# Side-chain replacements in a minibinder against a GIY-YIG domain

A glutamate on one helix of the target sits in the middle of the site, where the starting binder surrounds it with arginine and phenylalanine side chains. The target is a GIY-YIG domain-containing protein from candidate division Zixibacteria bacterium RBG-1, and the design is a helical minibinder of 78 residues. All structures and outcomes here are computed, with no experimental measurement behind them.

Target sequence: MNNWTKWIPFPKPEEIRQIEAPKDFGVYQLRNTRTNEYVLFGIGGNLNERMKSLMPKPYGIGTRNNTEKREYVLANHKDIKYRITSTQNREEAKRIEENLKAQNNHIFNT

Starting design: QLLLEFLKMKLEAELILGSNDIAEAEAFLKRLRAYYRQQYKQATRSGNEADIAMARDQFQLYFEYRRKLRQRRRAEQQ

Backbone model:
């Protein structure tokens, strides 16, 4: 909320493993700048590792439960920017995530 | 030949998504996504860069159609 980074270009699929994100608790948010739509958000105890999962194999480090999210990111990466905010703990990250979810304005609002 | 099938599916999608039957359009989009997922899996297993690029283009097209259908649903709810 208060210490969001600037909006940063999302890496190419081949470069996802070099994504710039801290290995800290926090929240991430994605936006499609071509369509002016908020795409998705999430939290993690290691934002760097969590965000590498946003691309499908062979590029990303695969996860369950977000296949269409990964397909979207793969298809639209050239137009995506992201921002992050580090938090002190998981509970702070959850509060920020719940505020984003309540706006009900993301393509993937879960 | 893959290009021809892609263009035929693109044309068919545009016709179905222009229809008044939202439920049919949703069912078609599910099938379209399943088809594109399989193409992506095959391309990544083979390592063929042209096929991988085609599969990425197919996903982008799918999401554009999904966006259009969502906009129609909102307009009908007004």
């Amino acid at each position: 909320m208060n210490n969001w980074t600037k909006w940063i270009p999302f890496p190419k699929p081949e470069e996802i493993r070099q994504i710039e994100a801290p290995k800290d608790f926090g929240v991430y948010q994605l936006r499609n700048t071509r369509t002016n739509e908020y795409v998705l958000f999430g939290i993690g105890g290691n934002l760097n590792e969590r965000m590498k999962s946003l691309m499908p194999k062979p590029y990303g480090i695969g996860t369950r439960n977000n296949t269409e999210k990964r397909e979207y990111v793969l298809a639209n990466h050239k137009d995506i920017k992201y921002r992050i905010t580090s938090t002190q703990n998981r509970e702070e990250a959850k509060r920020i995530e719940e505020n984003l979810k309540a706006q009900n304005n993301h393509i993937f609002n879960t | 030949q893959l290009l021809l099938e892609f263009l035929k599916m693109k044309l068919e999608a545009e016709l179905i998504l222009g229809s008044n039957d939202i439920a049919e359009a949703e069912a078609f989009l599910k099938r379209l996504r399943a088809y594109y997922r399989q193409q992506y899996k095959q391309a990544t297993r083979s390592g063929n860069e042209a096929d991988i690029a085609m599969a990425r283009d197919q996903f982008q097209l799918y999401f554009e159609y999904r966006r259009k259908l969502r906009q129609r649903r909102r307009a009908e709810q007004q």

The central glutamate is the target's Glu71. The binder faces it with helices 2 and 3, which also reach the target's Pro56–Tyr59 loop and the region around its Arg34 and Glu37. Each mutant is made from, and compared with, the best design so far.

## 1. T44V

T44V is predicted to make the design bind the target better. The binder's Thr44, on helix 2, packs against the target's Pro58, and valine keeps that contact while exchanging a hydroxyl for a methyl group, plausibly a better match for the nonpolar ring. The binder's Arg70 also gains packing against the target's Ile107. The replacement is carried forward.

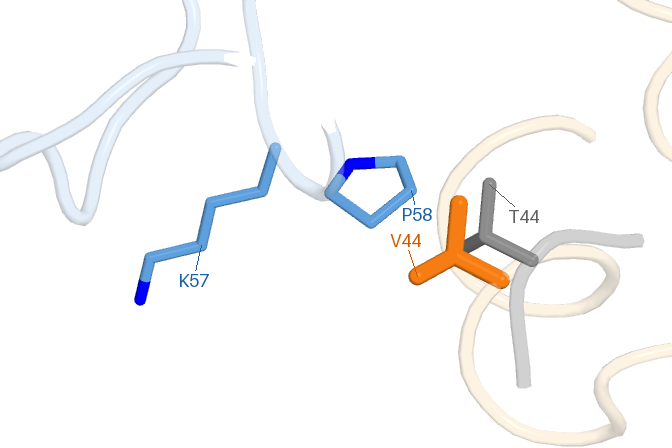
T44V beside the target's Lys57 and Pro58, with the old side chain gray, the new one orange and target residues blue. The close-ups each come from a single predicted structure, whose polar contacts are dashed; the description keeps to bonds found in a majority of the models.

## 2. R37E, F63S, E64L, R70H

The mutant combining R37E, F63S, E64L and R70H is a far worse predicted binder than the best design so far. Before replacement, the binder's Arg37, Glu64 and Arg70 form salt bridges with the target's Glu71, Arg34 and Glu37 respectively, while its Phe63 lies across the target's helix. The mutant gives up these charge pairs and the ring together. It has no reliable modelled pose, and the loss cannot be apportioned.

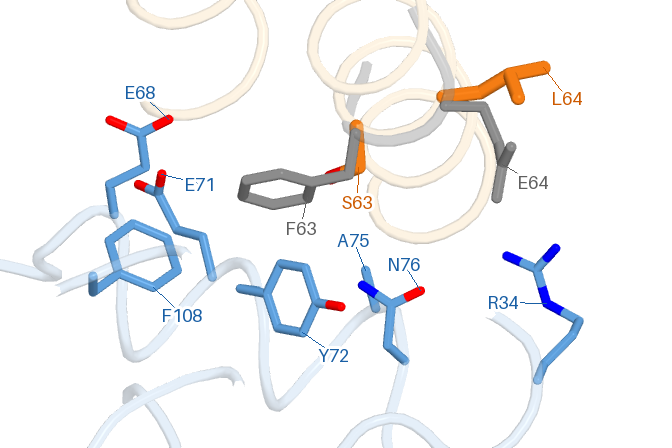
F63S and E64L, laid onto the earlier design's pose, near the target's Arg34, Glu68, Glu71 and Tyr72.

## 3. Y40Q

The computed consequence of Y40Q is greatly weakened binding. The binder's Tyr40, on helix 2, packs against the target's Pro56, Lys57 and Leu74 and hydrogen-bonds to the backbone of Lys57. With glutamine, the complex cannot be placed with confidence. Glutamine can form hydrogen bonds but lacks the reach and flat surface of tyrosine, which suggests that this recess needs a large ring.

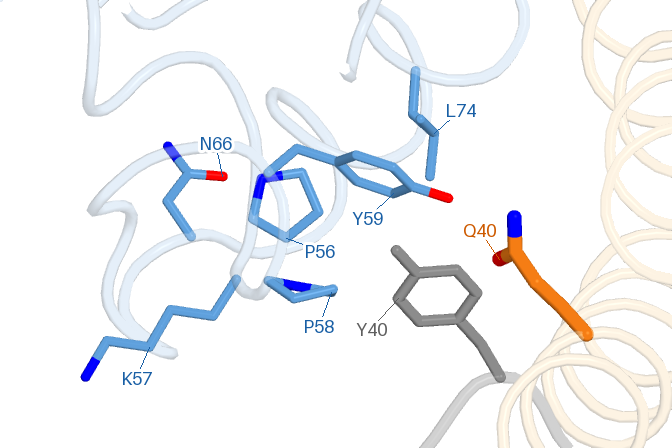
Y40Q with the target's Pro56, Lys57, Pro58 and Leu74.

## 4. R37L

R37L is a regression in predicted binding. The binder's Arg37 forms a salt bridge with the target's Glu71 and a hydrogen bond to the Asn66 backbone, whereas leucine only packs against Glu71. The binder's Tyr40 also loses its hold on the target's Pro56 and Lys57. A new hydrogen bond from the binder's Gln60 to the target's Asp79 does not compensate, so the arginine may both pair with Glu71 and steady helix 2.

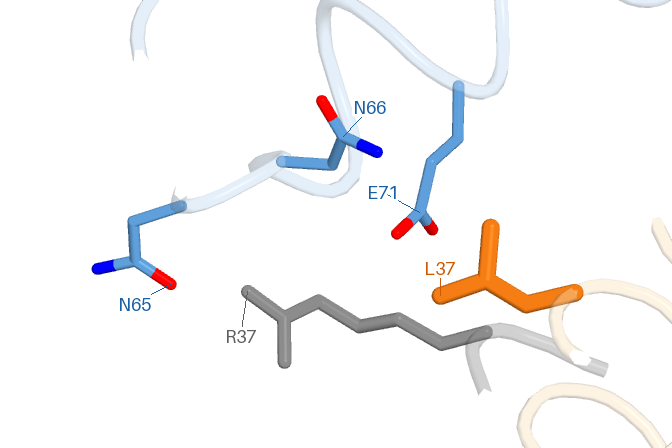
R37L beside the target's Asn65, Asn66 and Glu71.

## 5. R33F, R37K, F59H, R70H

Together, R33F, R37K, F59H and R70H are predicted to reduce affinity sharply. The binder's Arg33 and Arg37 both pair with the target's Glu71, its Phe59 packs against Glu71 and Leu74, and its Arg70 pairs with the target's Glu37. No dependable pose emerges for the mutant. Lysine preserves the charge at position 37, but with so much else changed, its own suitability remains unknown.

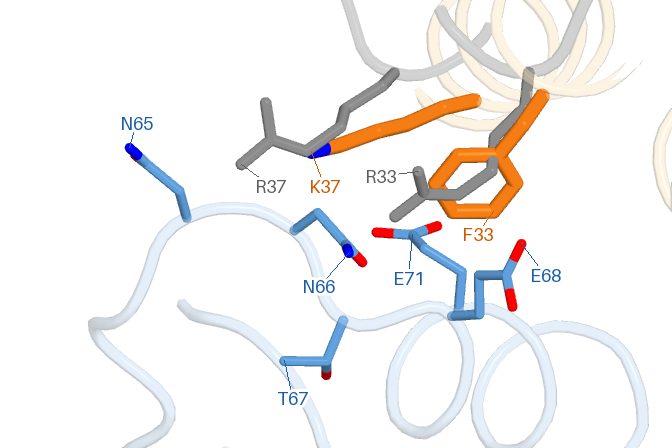
R33F and R37K near the target's Asn66, Glu68 and Glu71.

## 6. R56I

With R56I, the modelled association with the target seems to improve greatly. The binder's Arg56, on helix 3, forms a salt bridge with the target's Glu14, hydrogen-bonds to Tyr59 and packs against Leu74. Isoleucine keeps only the Leu74 contact, while the binder's Gln60 now packs against the target's Ala75 and hydrogen-bonds to its backbone. A compact hydrophobic side chain may let helix 3 seat more snugly, outweighing the lost polar contacts. The replacement is carried forward.

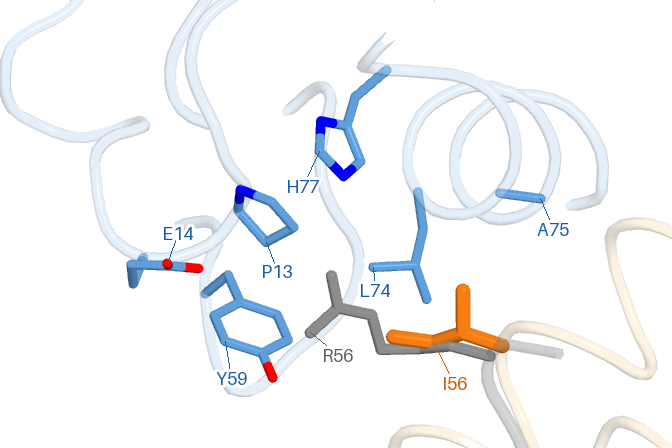
R56I among the target's Glu14, Tyr59, Leu74 and Ala75.

## 7. Y40H, I52L, F63L, E64K

Y40H, I52L, F63L and E64K are expected to make the design bind much worse, and they leave its placement uncertain. The binder's Tyr40 and Phe63, both broadly packed against the target, become smaller, and E64K puts a positive charge where glutamate paired with the target's Arg34. The binder's Ile52 only grazes the target's Tyr59. Lost packing and charge repulsion are both plausible causes.

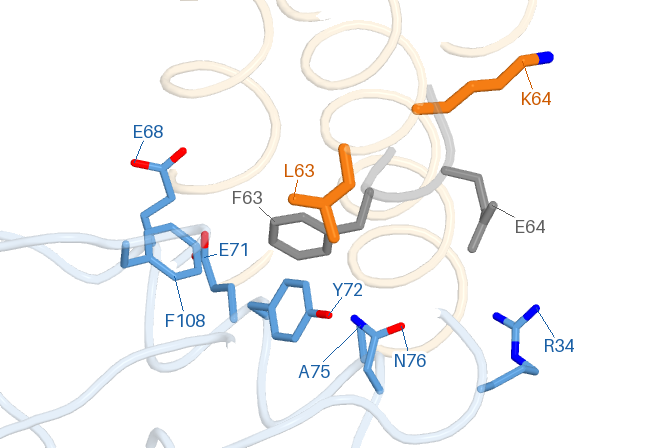
F63L and E64K near the target's Arg34, Glu71, Tyr72 and Ala75.

## 8. R33L, K41E, R66K, R73K

The mutant carrying R33L, K41E, R66K and R73K is a better predicted binder than the best design so far. The binder's Leu33 keeps the packing against the target's Glu68 but gives up the salt bridge to Glu71. Its Lys66 only brushes Glu68, with which arginine paired; its Glu41 grazes the target's Asn66; and position 73 has no steady contact before or after. These contacts do not explain the gain, though both lost salt bridges appear dispensable here. All four replacements are carried forward.

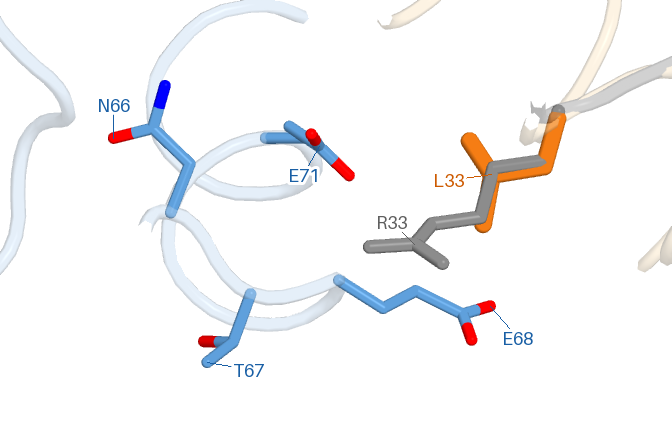
R33L beside the target's Thr67, Glu68 and Glu71.

## 9. F28H

The computed consequence of F28H is essentially preserved binding. Neither phenylalanine nor histidine at this helix 2 position makes steady contact with the target, which probably explains the indifference. The binder keeps Phe28.

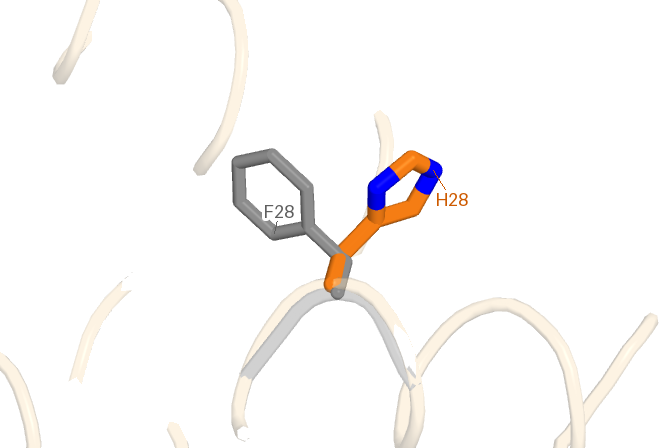
F28H, with no target residue close enough to be drawn.

## 10. L4R, I52M, Q60H, E64D

The combination of L4R, I52M, Q60H and E64D is a large regression in predicted binding, with no trustworthy pose. The binder's Leu4 makes no steady target contact and its Ile52 very little, whereas its Gln60 engages the target's Ala75 and its Glu64 pairs with Arg34. Aspartate may be too short for that pairing, or arginine on helix 1 may disturb the binder's fold; this mutant cannot distinguish the possibilities.

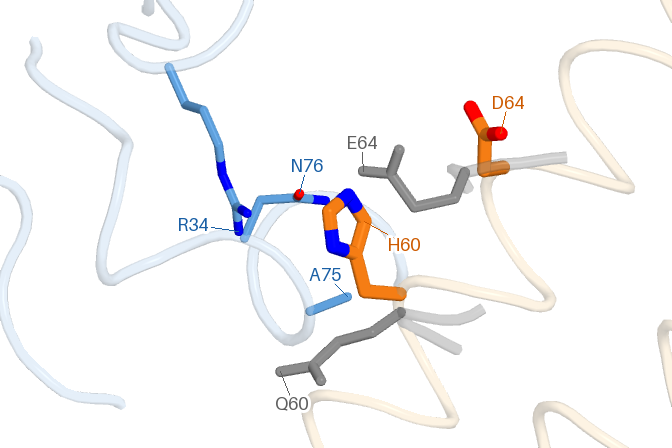
Q60H and E64D near the target's Arg34, Ala75 and Asn76.

## 11. R67E

R67E is predicted to reduce affinity severely. The binder's Arg67, on helix 3, packs against the target's Thr35, although it lies near the like-charged Arg34. Glutamate loses that packing and meets a like charge of its own, the target's Glu37. The binder's Glu64 also loses its salt bridge, its Arg70 leaves the target's Ile107 and its Phe63 leaves Ala75. Repulsion from the target's Glu37 probably displaces this stretch of helix.

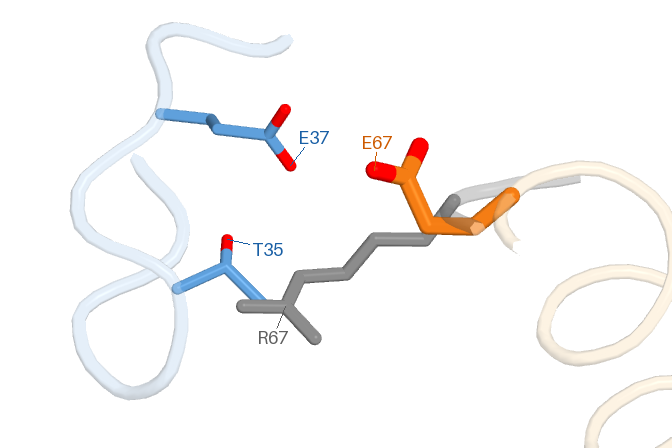
R67E beside the target's Thr35 and Glu37.

## 12. Y40F, I52W, I56F, F59L

With Y40F, I52W, I56F and F59L, the modelled association seems to deteriorate greatly. Lacking the hydroxyl, the binder's Phe40 makes no hydrogen bond to the target's Lys57 and only skims the surface, as does its Trp52. The binder's Phe56 and Leu59 both shift from the target's Leu74 to Ala75, and its Val44 leaves Pro58. Despite some new contacts along helix 2, the packing around Leu74 comes apart, which may account for the decline.

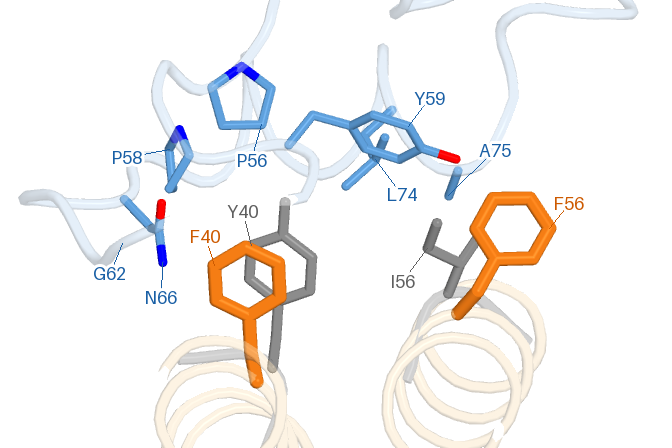
Y40F and I56F with the target's Pro56, Pro58, Leu74 and Ala75.

## 13. Q60H

Q60H is expected to make the design bind about as well as before. Histidine retains the packing against the target's Ala75 but loses the backbone hydrogen bond, so that bond seems to contribute little. Q60H alone is therefore unlikely to explain the decline of mutant 10. The binder keeps Gln60.

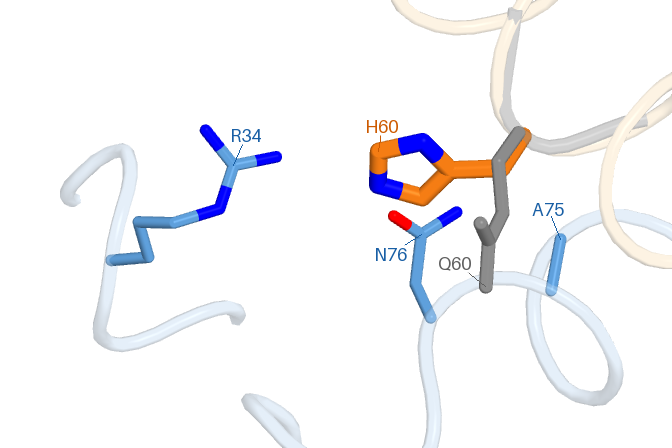
Q60H near the target's Arg34, Ala75 and Asn76.

## 14. Y65L

The Y65L mutant is about as good a predicted binder as the best design so far. Although position 65 lies on helix 3 amid interface residues, neither side chain steadily touches the target, consistent with its facing away. The binder keeps Tyr65.

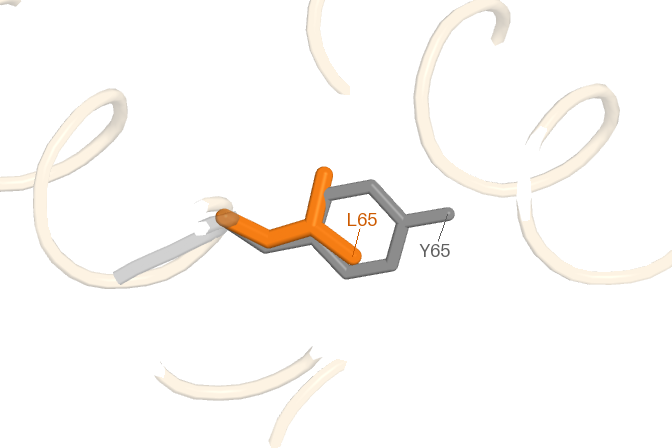
Y65L, with no target residue near enough to be shown.

## 15. E41Q

The computed consequence of E41Q is largely unchanged binding. Glutamate and glutamine both just brush the target's Asn66, so the negative charge introduced in mutant 8 appears unnecessary. The binder keeps Glu41.

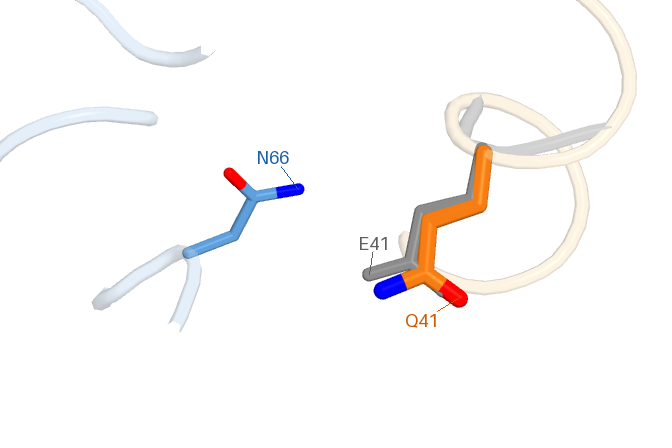
E41Q beside the target's Asn66.

## 16. L33P

L33P is a step back in predicted binding. The binder's Leu33 packs against the target's Glu68, which proline hardly reaches, and the binder's Phe63 also loses contact with the target's Ala75. Proline lacks a backbone amide hydrogen and may distort helix 2, in addition to offering less surface.

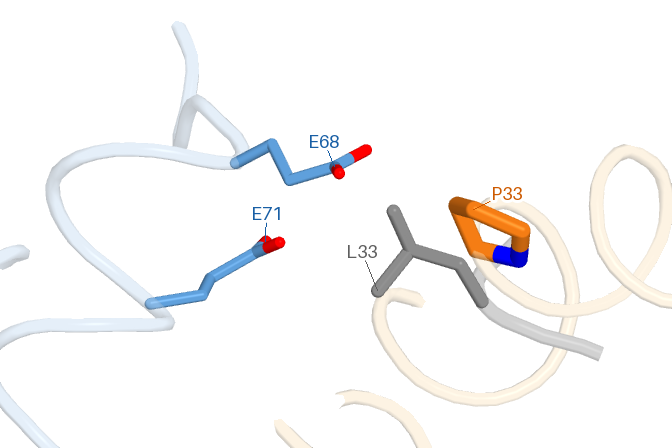
L33P beside the target's Glu68 and Glu71.

## 17. L33F, R37P, E41N, F59L

L33F, R37P, E41N and F59L together are predicted to reduce affinity greatly. The binder's Phe33 and Asn41 make no steady target contact, its Pro37 cannot form the salt bridge to the target's Glu71, and its Leu59 touches Glu71 but not Leu74. The result agrees with the cost of removing Arg37 in mutant 4, though helix distortion and lost packing may add to it.

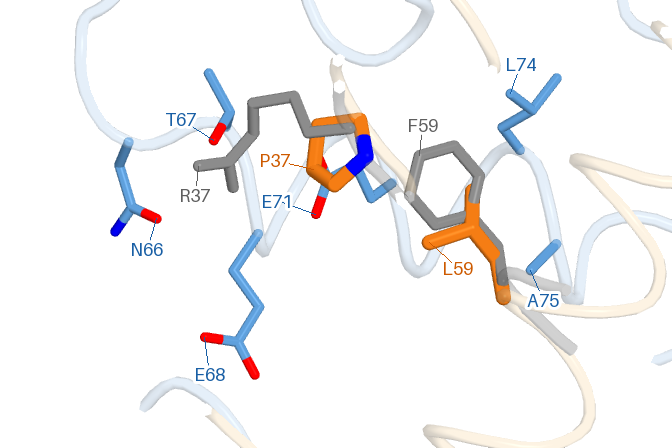
F59L and R37P near the target's Glu68, Glu71 and Leu74.

## 18. L33E, Y40W, F63T, R74K

With L33E, Y40W, F63T and R74K, the modelled association seems to deteriorate. The binder's Glu33 sits near the like-charged Glu68 and Glu71 of the target. Its Trp40 packs against the target's Pro56, Tyr59 and Leu74 but loses the Lys57 hydrogen bond. Its Thr63 keeps packing only against the target's Tyr72 and adds a hydrogen bond to Asn76, while the binder's position 74 stays clear of the target. Repulsion and reduced packing could both contribute.

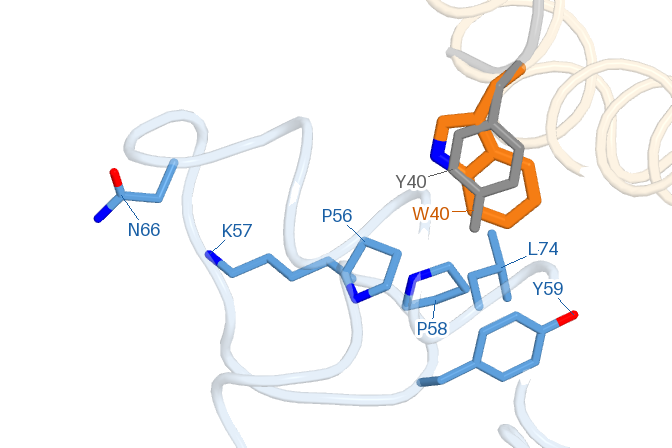
Y40W with the target's Pro56, Lys57, Tyr59 and Leu74.

## What the predictions favor

The best design overall is mutant 8, which carries R33L, K41E, T44V, R56I, R66K and R73K. It has a confidently modelled interface and is predicted to bind far better than the starting design.

Final design: QLLLEFLKMKLEAELILGSNDIAEAEAFLKRLLAYYRQQYEQAVRSGNEADIAMAIDQFQLYFEYKRKLRQRKRAEQQ

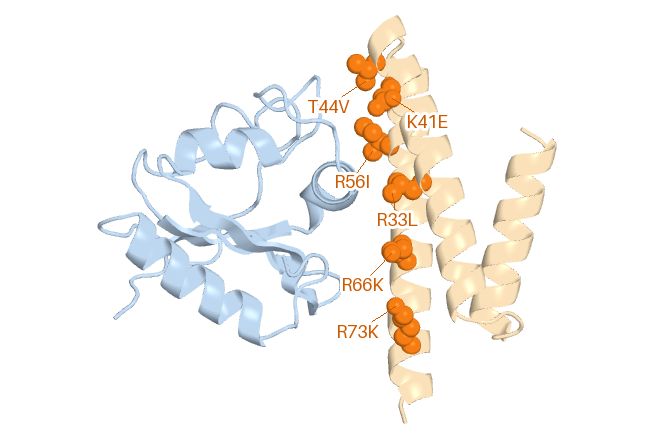
The whole final complex, with the target pale blue, the binder pale orange and side chains that differ from the start as orange spheres.

The predictions favor a largely nonpolar centre bordered by matched charges. Single replacements support tyrosine at binder position 40, against the target's Pro56, Lys57 and Leu74, and compact hydrophobic side chains at 44 and 56, against Pro58 and Leu74. They also support arginine at 37, paired with the target's Glu71, and arginine over glutamate at 67, near the target's Glu37.

The binder's Phe59 and Phe63 cover the target's helix, and its Glu64 and Arg70 pair with the target's Arg34 and Glu37. These seem worth keeping, although they are changed only in combinations. Leucine serves at binder position 33, while 28, 41, 60 and 65 tolerate the single replacements tried.

The predictions disfavor acidic side chains facing the target's glutamates, proline within helix 2, and smaller substitutes for the interface rings. They also suggest that a salt bridge is not always worth keeping, since the largest gain comes from giving one up beside the target's Leu74.